# Design review: a nanobody against a Clostridiaceae DUF3791 protein

## The starting design and its site

The starting design is a nanobody (VHH) that sets all three CDR loops against a largely helical face of a DUF3791 domain-containing protein from Clostridiaceae. Every structure and outcome described here reflects a computational prediction of the interface, and none comes from an experiment.

Target sequence, possibly a single domain of the protein: MSREEKNKIDYMVVCVAEFADKFSVTYKDSYNYLKKYNALNFLIENYEIEHTLSIEDAIEDMILVSKNNGGYLI

Starting nanobody: EVQLAESGGGLVEPGGSLRLSCAASGRGVYIVDAGWGRQAPGKQRELVATITLRGSTEYVDSVKGRFTISRDNAKNTVYLQMNSLKPEDTAVYYCNAESLTGELEFVDSWGQGTQVTVSS

Here is the predicted structure of the unmutated complex.
């Protein structure tokens, strides 16, 4: 596994965990929500930009993307 | 695909110690939350210790102060240090892990178990 692949996985782990903390849900619930409302795909597709932002900015991006795709957590 | 391999079980006398290990394997697998369950003969499986991604731990009362769960993320491995073992700790011990794979799929897995026997 390449270092870039590992870095992306590590980043995704952190983002899902931080989103879980923000909304006081389990990691599993956070993962399922973000996957259902396409926020995980957004992070994968925009990794090069998103991983340079603060974690708070990345979380806000995930909230907005999820909401635009039918999500309800604000 | 995630596979969990437990090791470290065995036969010990009361008051003895064992250290269980659970190694996760799979392409790009990352253990998120993990735990140890046990199942004694004729009983339902019970979760006895858990550890979160951030290292927070929880224990059932019957093992508090005697068991310590820990993790080594670089090795994708979770440990259970069991001290002051009692006959009532006799069970098959199963590793549980919620993992993220290299394909970014979330997987909840259990190992096949390792026998711990504390002889009276």

Residues are numbered sequentially along each chain, without an antibody numbering scheme. In CDR1, Arg27 forms a salt bridge with target Glu5, Tyr30 rests on target Val13, and Val32 meets target Tyr27. In CDR2, Leu53 lies against target Val13 and Tyr27, while Arg54 pairs with target Glu18 and Asp21.

In CDR3, Leu100 contacts target Val13 and Tyr31, and Leu104 sits in a hydrophobic patch of target Ile9, Met12 and Ile44. Binder Glu105 pairs with target Lys35, and binder Phe106 lies across target Tyr27, Lys28 and Tyr31. The backbones of binder residues 104 and 106 also hydrogen-bond to target Tyr31.

## CDR1 and CDR3 along the target's first helix and tyrosines

V32I is predicted to improve binding greatly over the starting design. Valine contacts only target Tyr27, whereas isoleucine keeps that contact and also reaches target Val13. The extra carbon probably fills a gap between these hydrophobic side chains while preserving the β-branched shape. V32I becomes the baseline, the best design so far, on which the next mutant is built and judged.

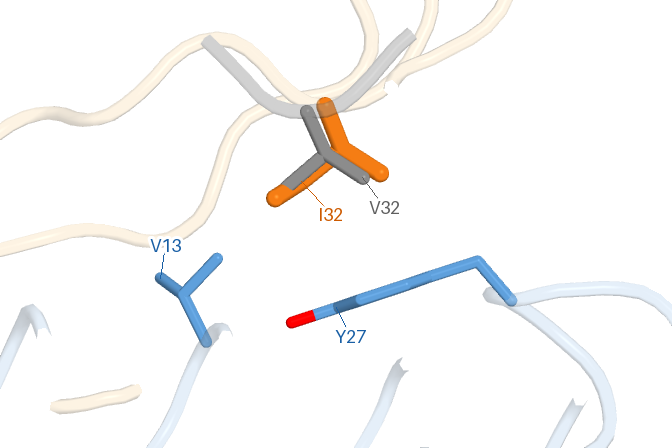
V32I beside target Val13 and Tyr27, with the old side chain in gray, the new one in orange and target residues in blue. The close-ups each come from a single predicted structure, whose polar contacts are dashed; the text follows the consensus of the predictions, so the two can differ.

G28W scores far below the baseline. Glycine only grazes target Met1 and Ile9, while tryptophan lies against both and against target Glu5. Binder Asp33 gains contact with target Tyr27, and binder Leu100 with target Val13, but binder Arg27 loses its salt bridge to target Glu5 and binder Phe106 leaves target Tyr27. The bulky ring seems to make new contacts at the expense of more useful ones, so Gly28 stays.

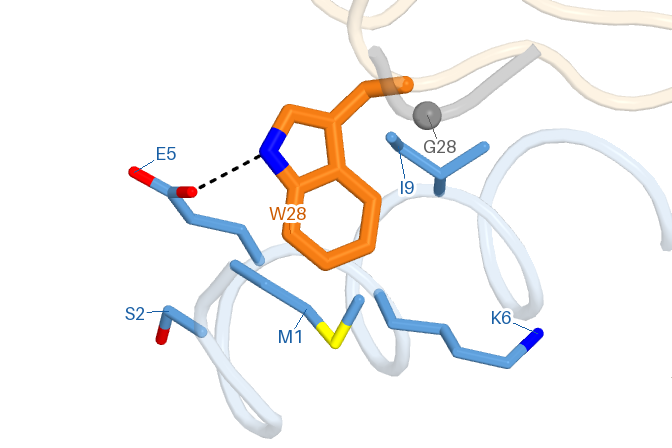
G28W with target Met1, Ser2, Glu5, Lys6 and Ile9.

With L100Y, computed binding goes down sharply. In the baseline, leucine rests against target Tyr31, but the mutant cannot be placed reliably on the target, so its contacts are unknown. A longer, rigid side chain with a polar tip may not fit this mostly nonpolar space. Leu100 is retained.

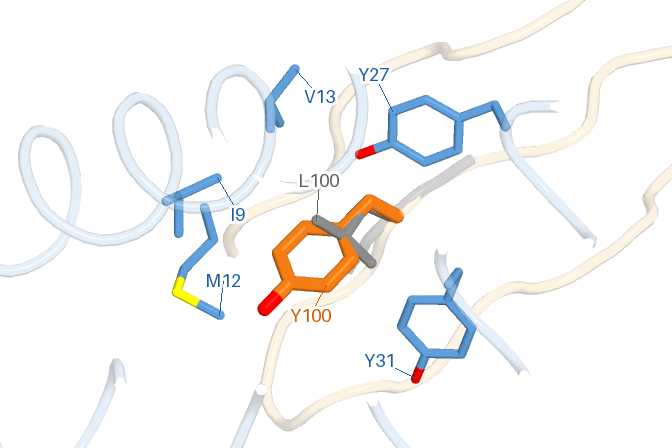
L100Y overlaid on the baseline pose, among target Ile9, Met12, Val13, Tyr27 and Tyr31.

G28N is predicted to be very damaging. Glycine's light contact with target Met1 and Ile9 gives way to a complex with no dependable geometry. Asparagine is much smaller than tryptophan, which suggests that even a modest side chain crowds this spot, or that the loop needs glycine's backbone freedom.

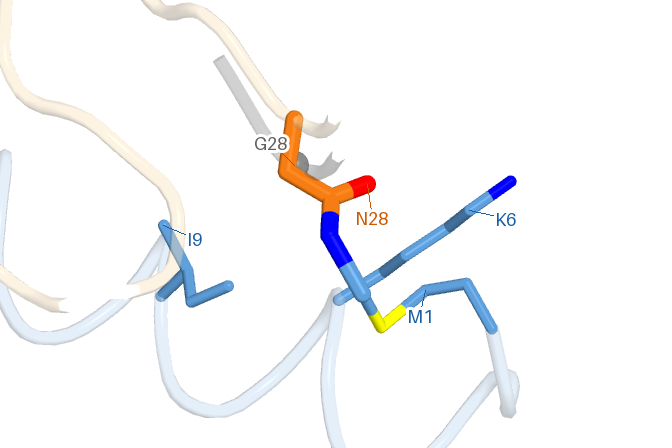
G28N near target Met1, Lys6 and Ile9.

F106E is predicted to impair binding severely. Phenylalanine spans target Tyr27, Lys28 and Tyr31, while the glutamate mutant has no convincing placement. A carboxylate could in principle pair with the lysine, but that would probably be poor compensation for losing a ring against the tyrosines. The baseline still carries V32I alone.

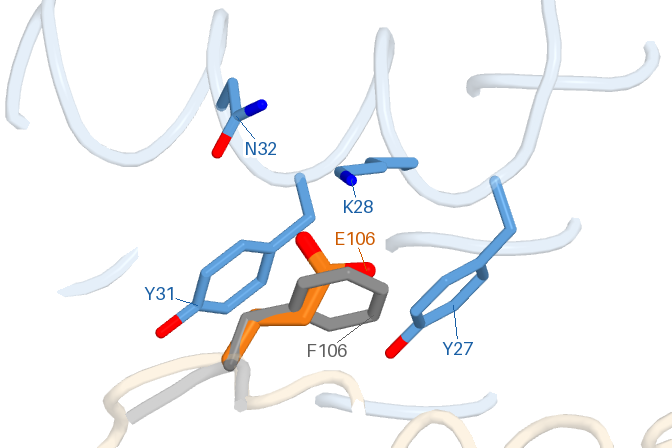
F106E alongside target Tyr27, Lys28, Tyr31 and Asn32.

## The hydrophobic patches under CDR3 and the rim at target Met1

L104F scores above the baseline. Phenylalanine keeps leucine's contacts with target Ile9, Met12 and Ile44, along with the backbone hydrogen bond to target Tyr31. Elsewhere, binder Tyr30 gains contact with target Ile9. The ring plausibly covers the patch more fully and helps CDR1 settle beside it. The baseline is now V32I+L104F.

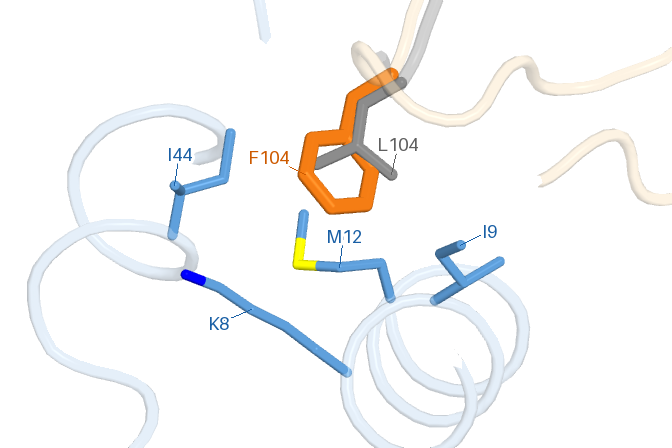
L104F against target Lys8, Ile9, Met12 and Ile44.

F106R sends computed binding far down. In this baseline Phe106 still lies on target Tyr27, Lys28 and Tyr31, though without its backbone hydrogen bond. With arginine, the nanobody's position is uncertain. Arginine can stack on aromatic rings, but here it would bring positive charge close to target Lys28 and offer less nonpolar surface.

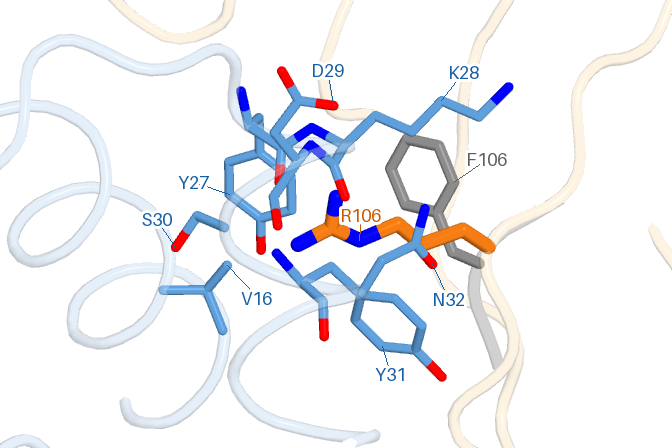
F106R superimposed on the baseline pose, with target Val16, Tyr27, Lys28, Asp29, Ser30, Tyr31 and Asn32.

G28E is far inferior by the score. Where glycine skims target Met1 and Ile9, glutamate contacts Met1 and forms a salt bridge with target Lys6. However, the salt bridges from binder Arg27 to target Glu5 and from binder Glu105 to target Lys35 disappear, as does the contact of binder Leu53 with target Val13. Losses in every CDR suggest that the whole nanobody shifts, at a cost the new charge pair does not repay.

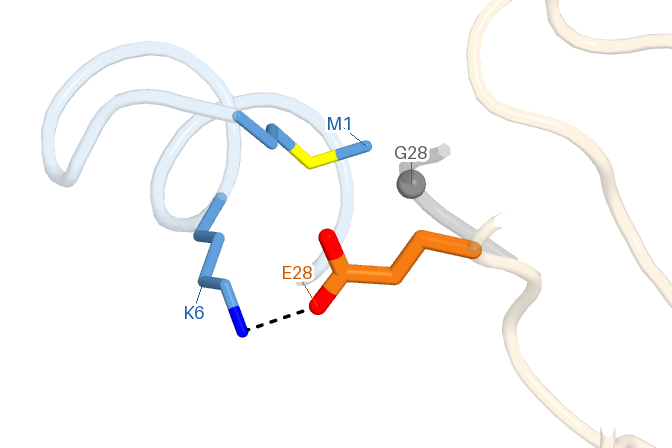
G28E with target Met1 and Lys6, the baseline binder overlaid on the mutant's pose.

F104T is predicted to be strongly damaging. Phenylalanine covers target Ile9, Met12 and Ile44, whereas threonine yields no trustworthy bound arrangement. Being short and partly polar, it would probably leave much of that patch uncovered. Phe104 remains.

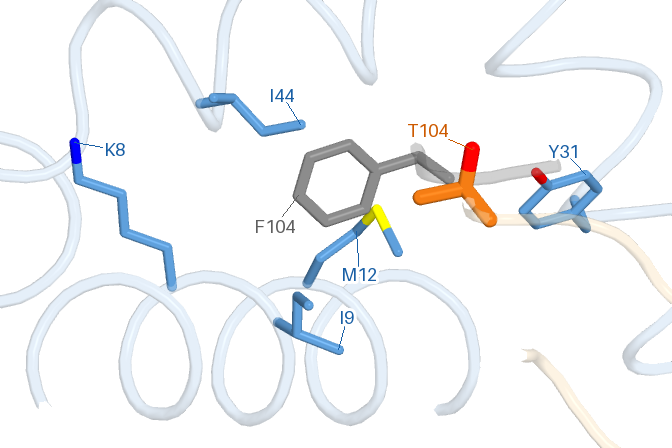
F104T amid target Lys8, Ile9, Met12, Tyr31 and Ile44.

Computed binding falls steeply with G102V. Glycine makes only glancing contact with target Ile9. Valine instead touches target Met1, and binder Tyr30 loses its hold on target Ile9. A branched side chain may distort this part of CDR3 or disturb the neighbouring CDR1 packing, and the substitution is dropped.

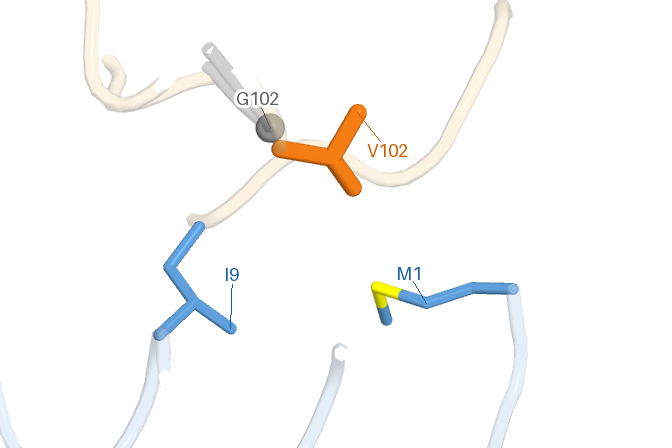
G102V next to target Met1 and Ile9.

The F106G mutant scores far below the baseline. It removes the ring that covers target Tyr27, Lys28 and Tyr31, and no reliable complex emerges. Because glycine adds no charge, the result suggests that loss of the ring also accounts for much of the trouble with glutamate and arginine, although added loop flexibility could contribute here.

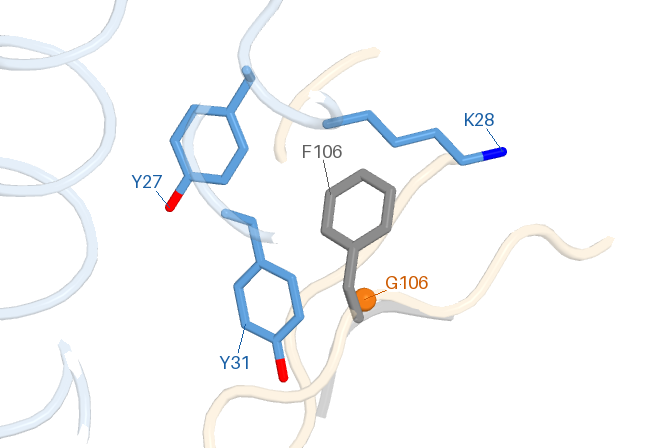
F106G placed on the baseline pose, facing target Tyr27, Lys28 and Tyr31.

F104W is predicted to impair binding heavily. Like phenylalanine, tryptophan contacts target Ile9, Met12 and Ile44 and keeps the backbone hydrogen bond to target Tyr31, so the contacts do not explain the drop. One possibility is that the larger indole fits the patch only with strain. The baseline stays at V32I+L104F.

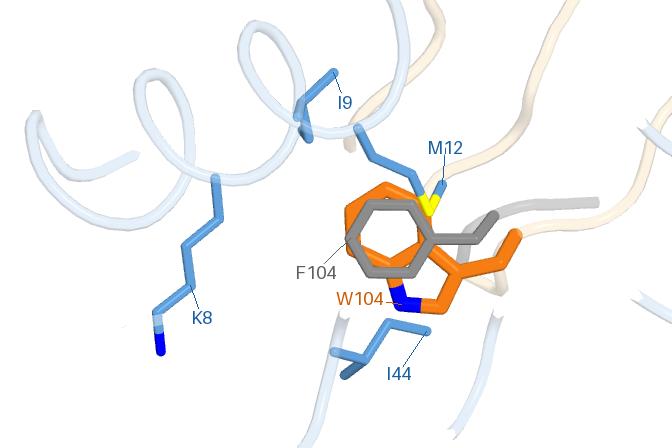
F104W with target Lys8, Ile9, Met12 and Ile44.

L100Y, this time made with Phe104 in place, is again far inferior by the score. Leucine contacts target Tyr31, and the tyrosine mutant once more lacks a well-defined position. The same result in both backgrounds points to a local mismatch with tyrosine, whether of size or polarity.

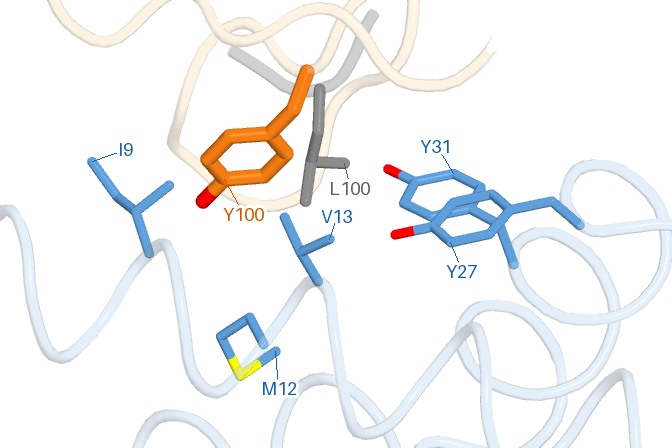
L100Y overlaid on the pose of the V32I+L104F baseline, with target Ile9, Met12, Val13, Tyr27 and Tyr31.

For G102R, the predicted damage is large. Glycine sits just within reach of target Ile9, and with arginine the binding mode is unresolved. A long, charged side chain and the compact, nonpolar valine both fare badly, so limited room or a need for glycine's flexibility is a likelier cause than charge. Gly102 is kept.

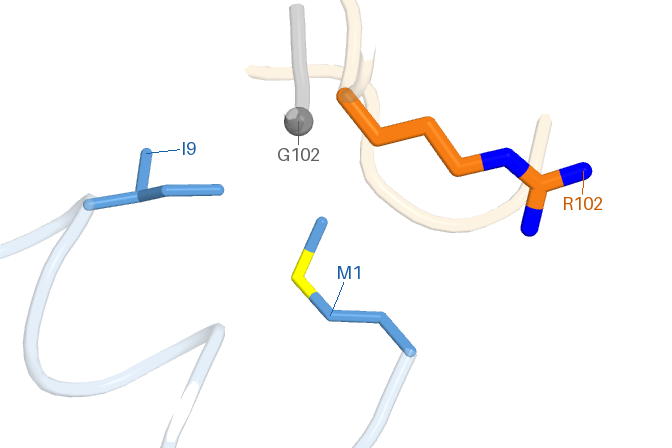
G102R beside target Met1 and Ile9.

## CDR2 and CDR3, from the acidic patch to the hydrophobic centre

R54W lowers computed binding by a wide margin. Arginine forms salt bridges with target Glu18 and Asp21, while the tryptophan mutant cannot be positioned with confidence. An uncharged indole cannot replace those ionic pairs, and it would set a broad nonpolar surface against carboxylates, which probably explains the loss.

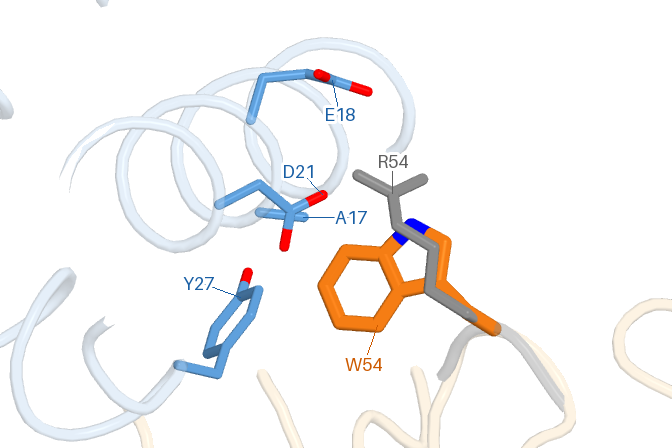
R54W superimposed on the baseline pose, near target Ala17, Glu18, Asp21 and Tyr27.

F104G scores far below the baseline. No side chain remains to take phenylalanine's place on target Ile9, Met12 and Ile44, and the prediction offers no credible complex. Taken together, the substitutions here suggest a size optimum: glycine and threonine supply too little nonpolar surface, leucine serves, phenylalanine fits better and tryptophan overshoots.

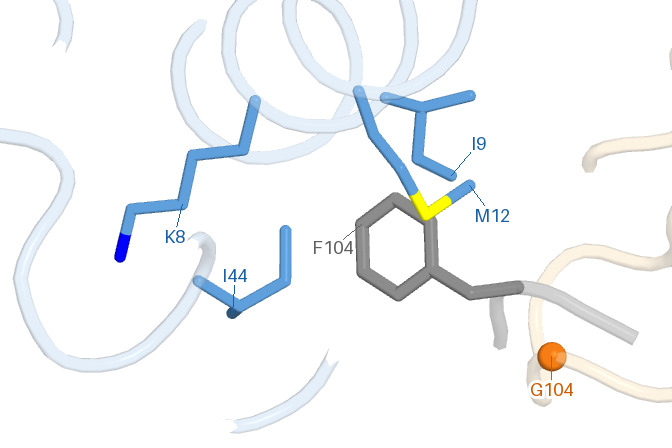
G in place of F at binder position 104 (F104G), with target Lys8, Ile9, Met12 and Ile44.

L53V is predicted to be highly damaging. Leucine sits firmly against target Val13 and Tyr27, but the shorter valine scarcely reaches either. This mirrors V32I, where an added carbon bridges the same target residues, and it suggests that reach matters here as well as hydrophobicity. Leu53 stays.

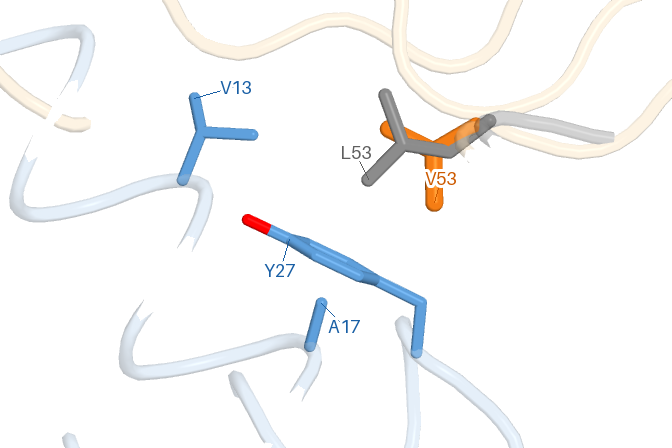
L53V with target Val13, Ala17 and Tyr27.

F106W is predicted to be advantageous. Tryptophan keeps phenylalanine's contacts with target Tyr27, Lys28 and Tyr31 and restores the backbone hydrogen bond to Tyr31. Binder Glu98 also gains a salt bridge with target Lys28. The broader ring may cover this surface better and position the lysine for pairing, although these effects cannot be separated. The substitution is carried forward.

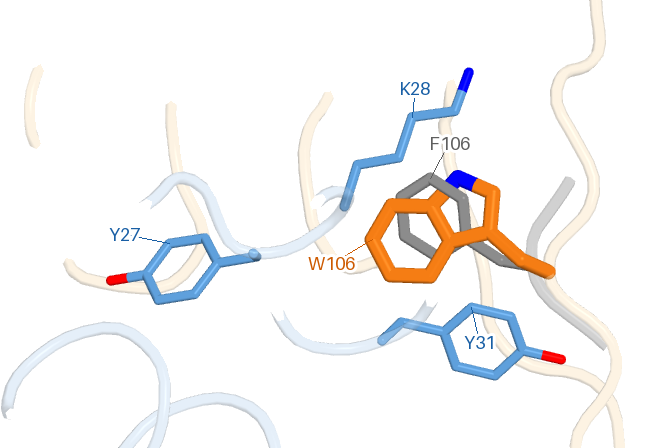
F106W against target Tyr27, Lys28 and Tyr31.

## The interface as a whole

The best design overall is V32I+L104F+F106W, which scores far above the starting nanobody and has a confidently predicted interface. In its model, binder Phe104 also contacts target Lys8, while the starting salt bridge between binder Glu105 and target Lys35 is absent.

Final nanobody: EVQLAESGGGLVEPGGSLRLSCAASGRGVYIIDAGWGRQAPGKQRELVATITLRGSTEYVDSVKGRFTISRDNAKNTVYLQMNSLKPEDTAVYYCNAESLTGEFEWVDSWGQGTQVTVSS

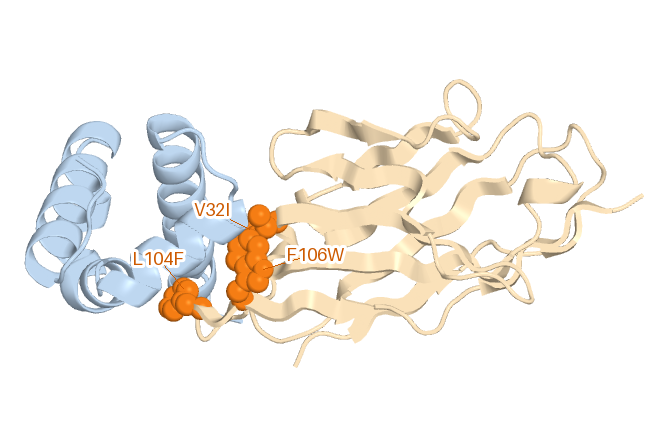
The final complex, with the target in pale blue, the binder in pale orange and the side chains of V32I+L104F+F106W as orange spheres.

The predictions favor a hydrophobic centre with side chains sized to each site. Binder position 104 does best with phenylalanine on target Ile9, Met12 and Ile44. Position 106 calls for an aromatic ring, preferably tryptophan, across target Tyr27, Lys28 and Tyr31. Binder positions 32 and 53 need aliphatic side chains long enough to reach both target Val13 and Tyr27, here isoleucine and leucine. At binder position 100, leucine on target Tyr31 is preferred to tyrosine, the only alternative tried.

Around that centre, the predictions favor keeping binder Arg54 opposite target Glu18 and Asp21, and glycine at binder positions 28 and 102. The salt bridge from binder Arg27 to target Glu5 also looks worth preserving, though no mutant tests it directly.

The changes to avoid in the binder are side chains added at those glycines, valine at 53, charged residues or glycine at 106, and small residues or tryptophan at 104. New contacts at the rim near target Met1 come with losses elsewhere and poorer predicted binding. The computed gains come from modestly enlarging hydrophobic residues that already touch the target, up to the size each site accepts.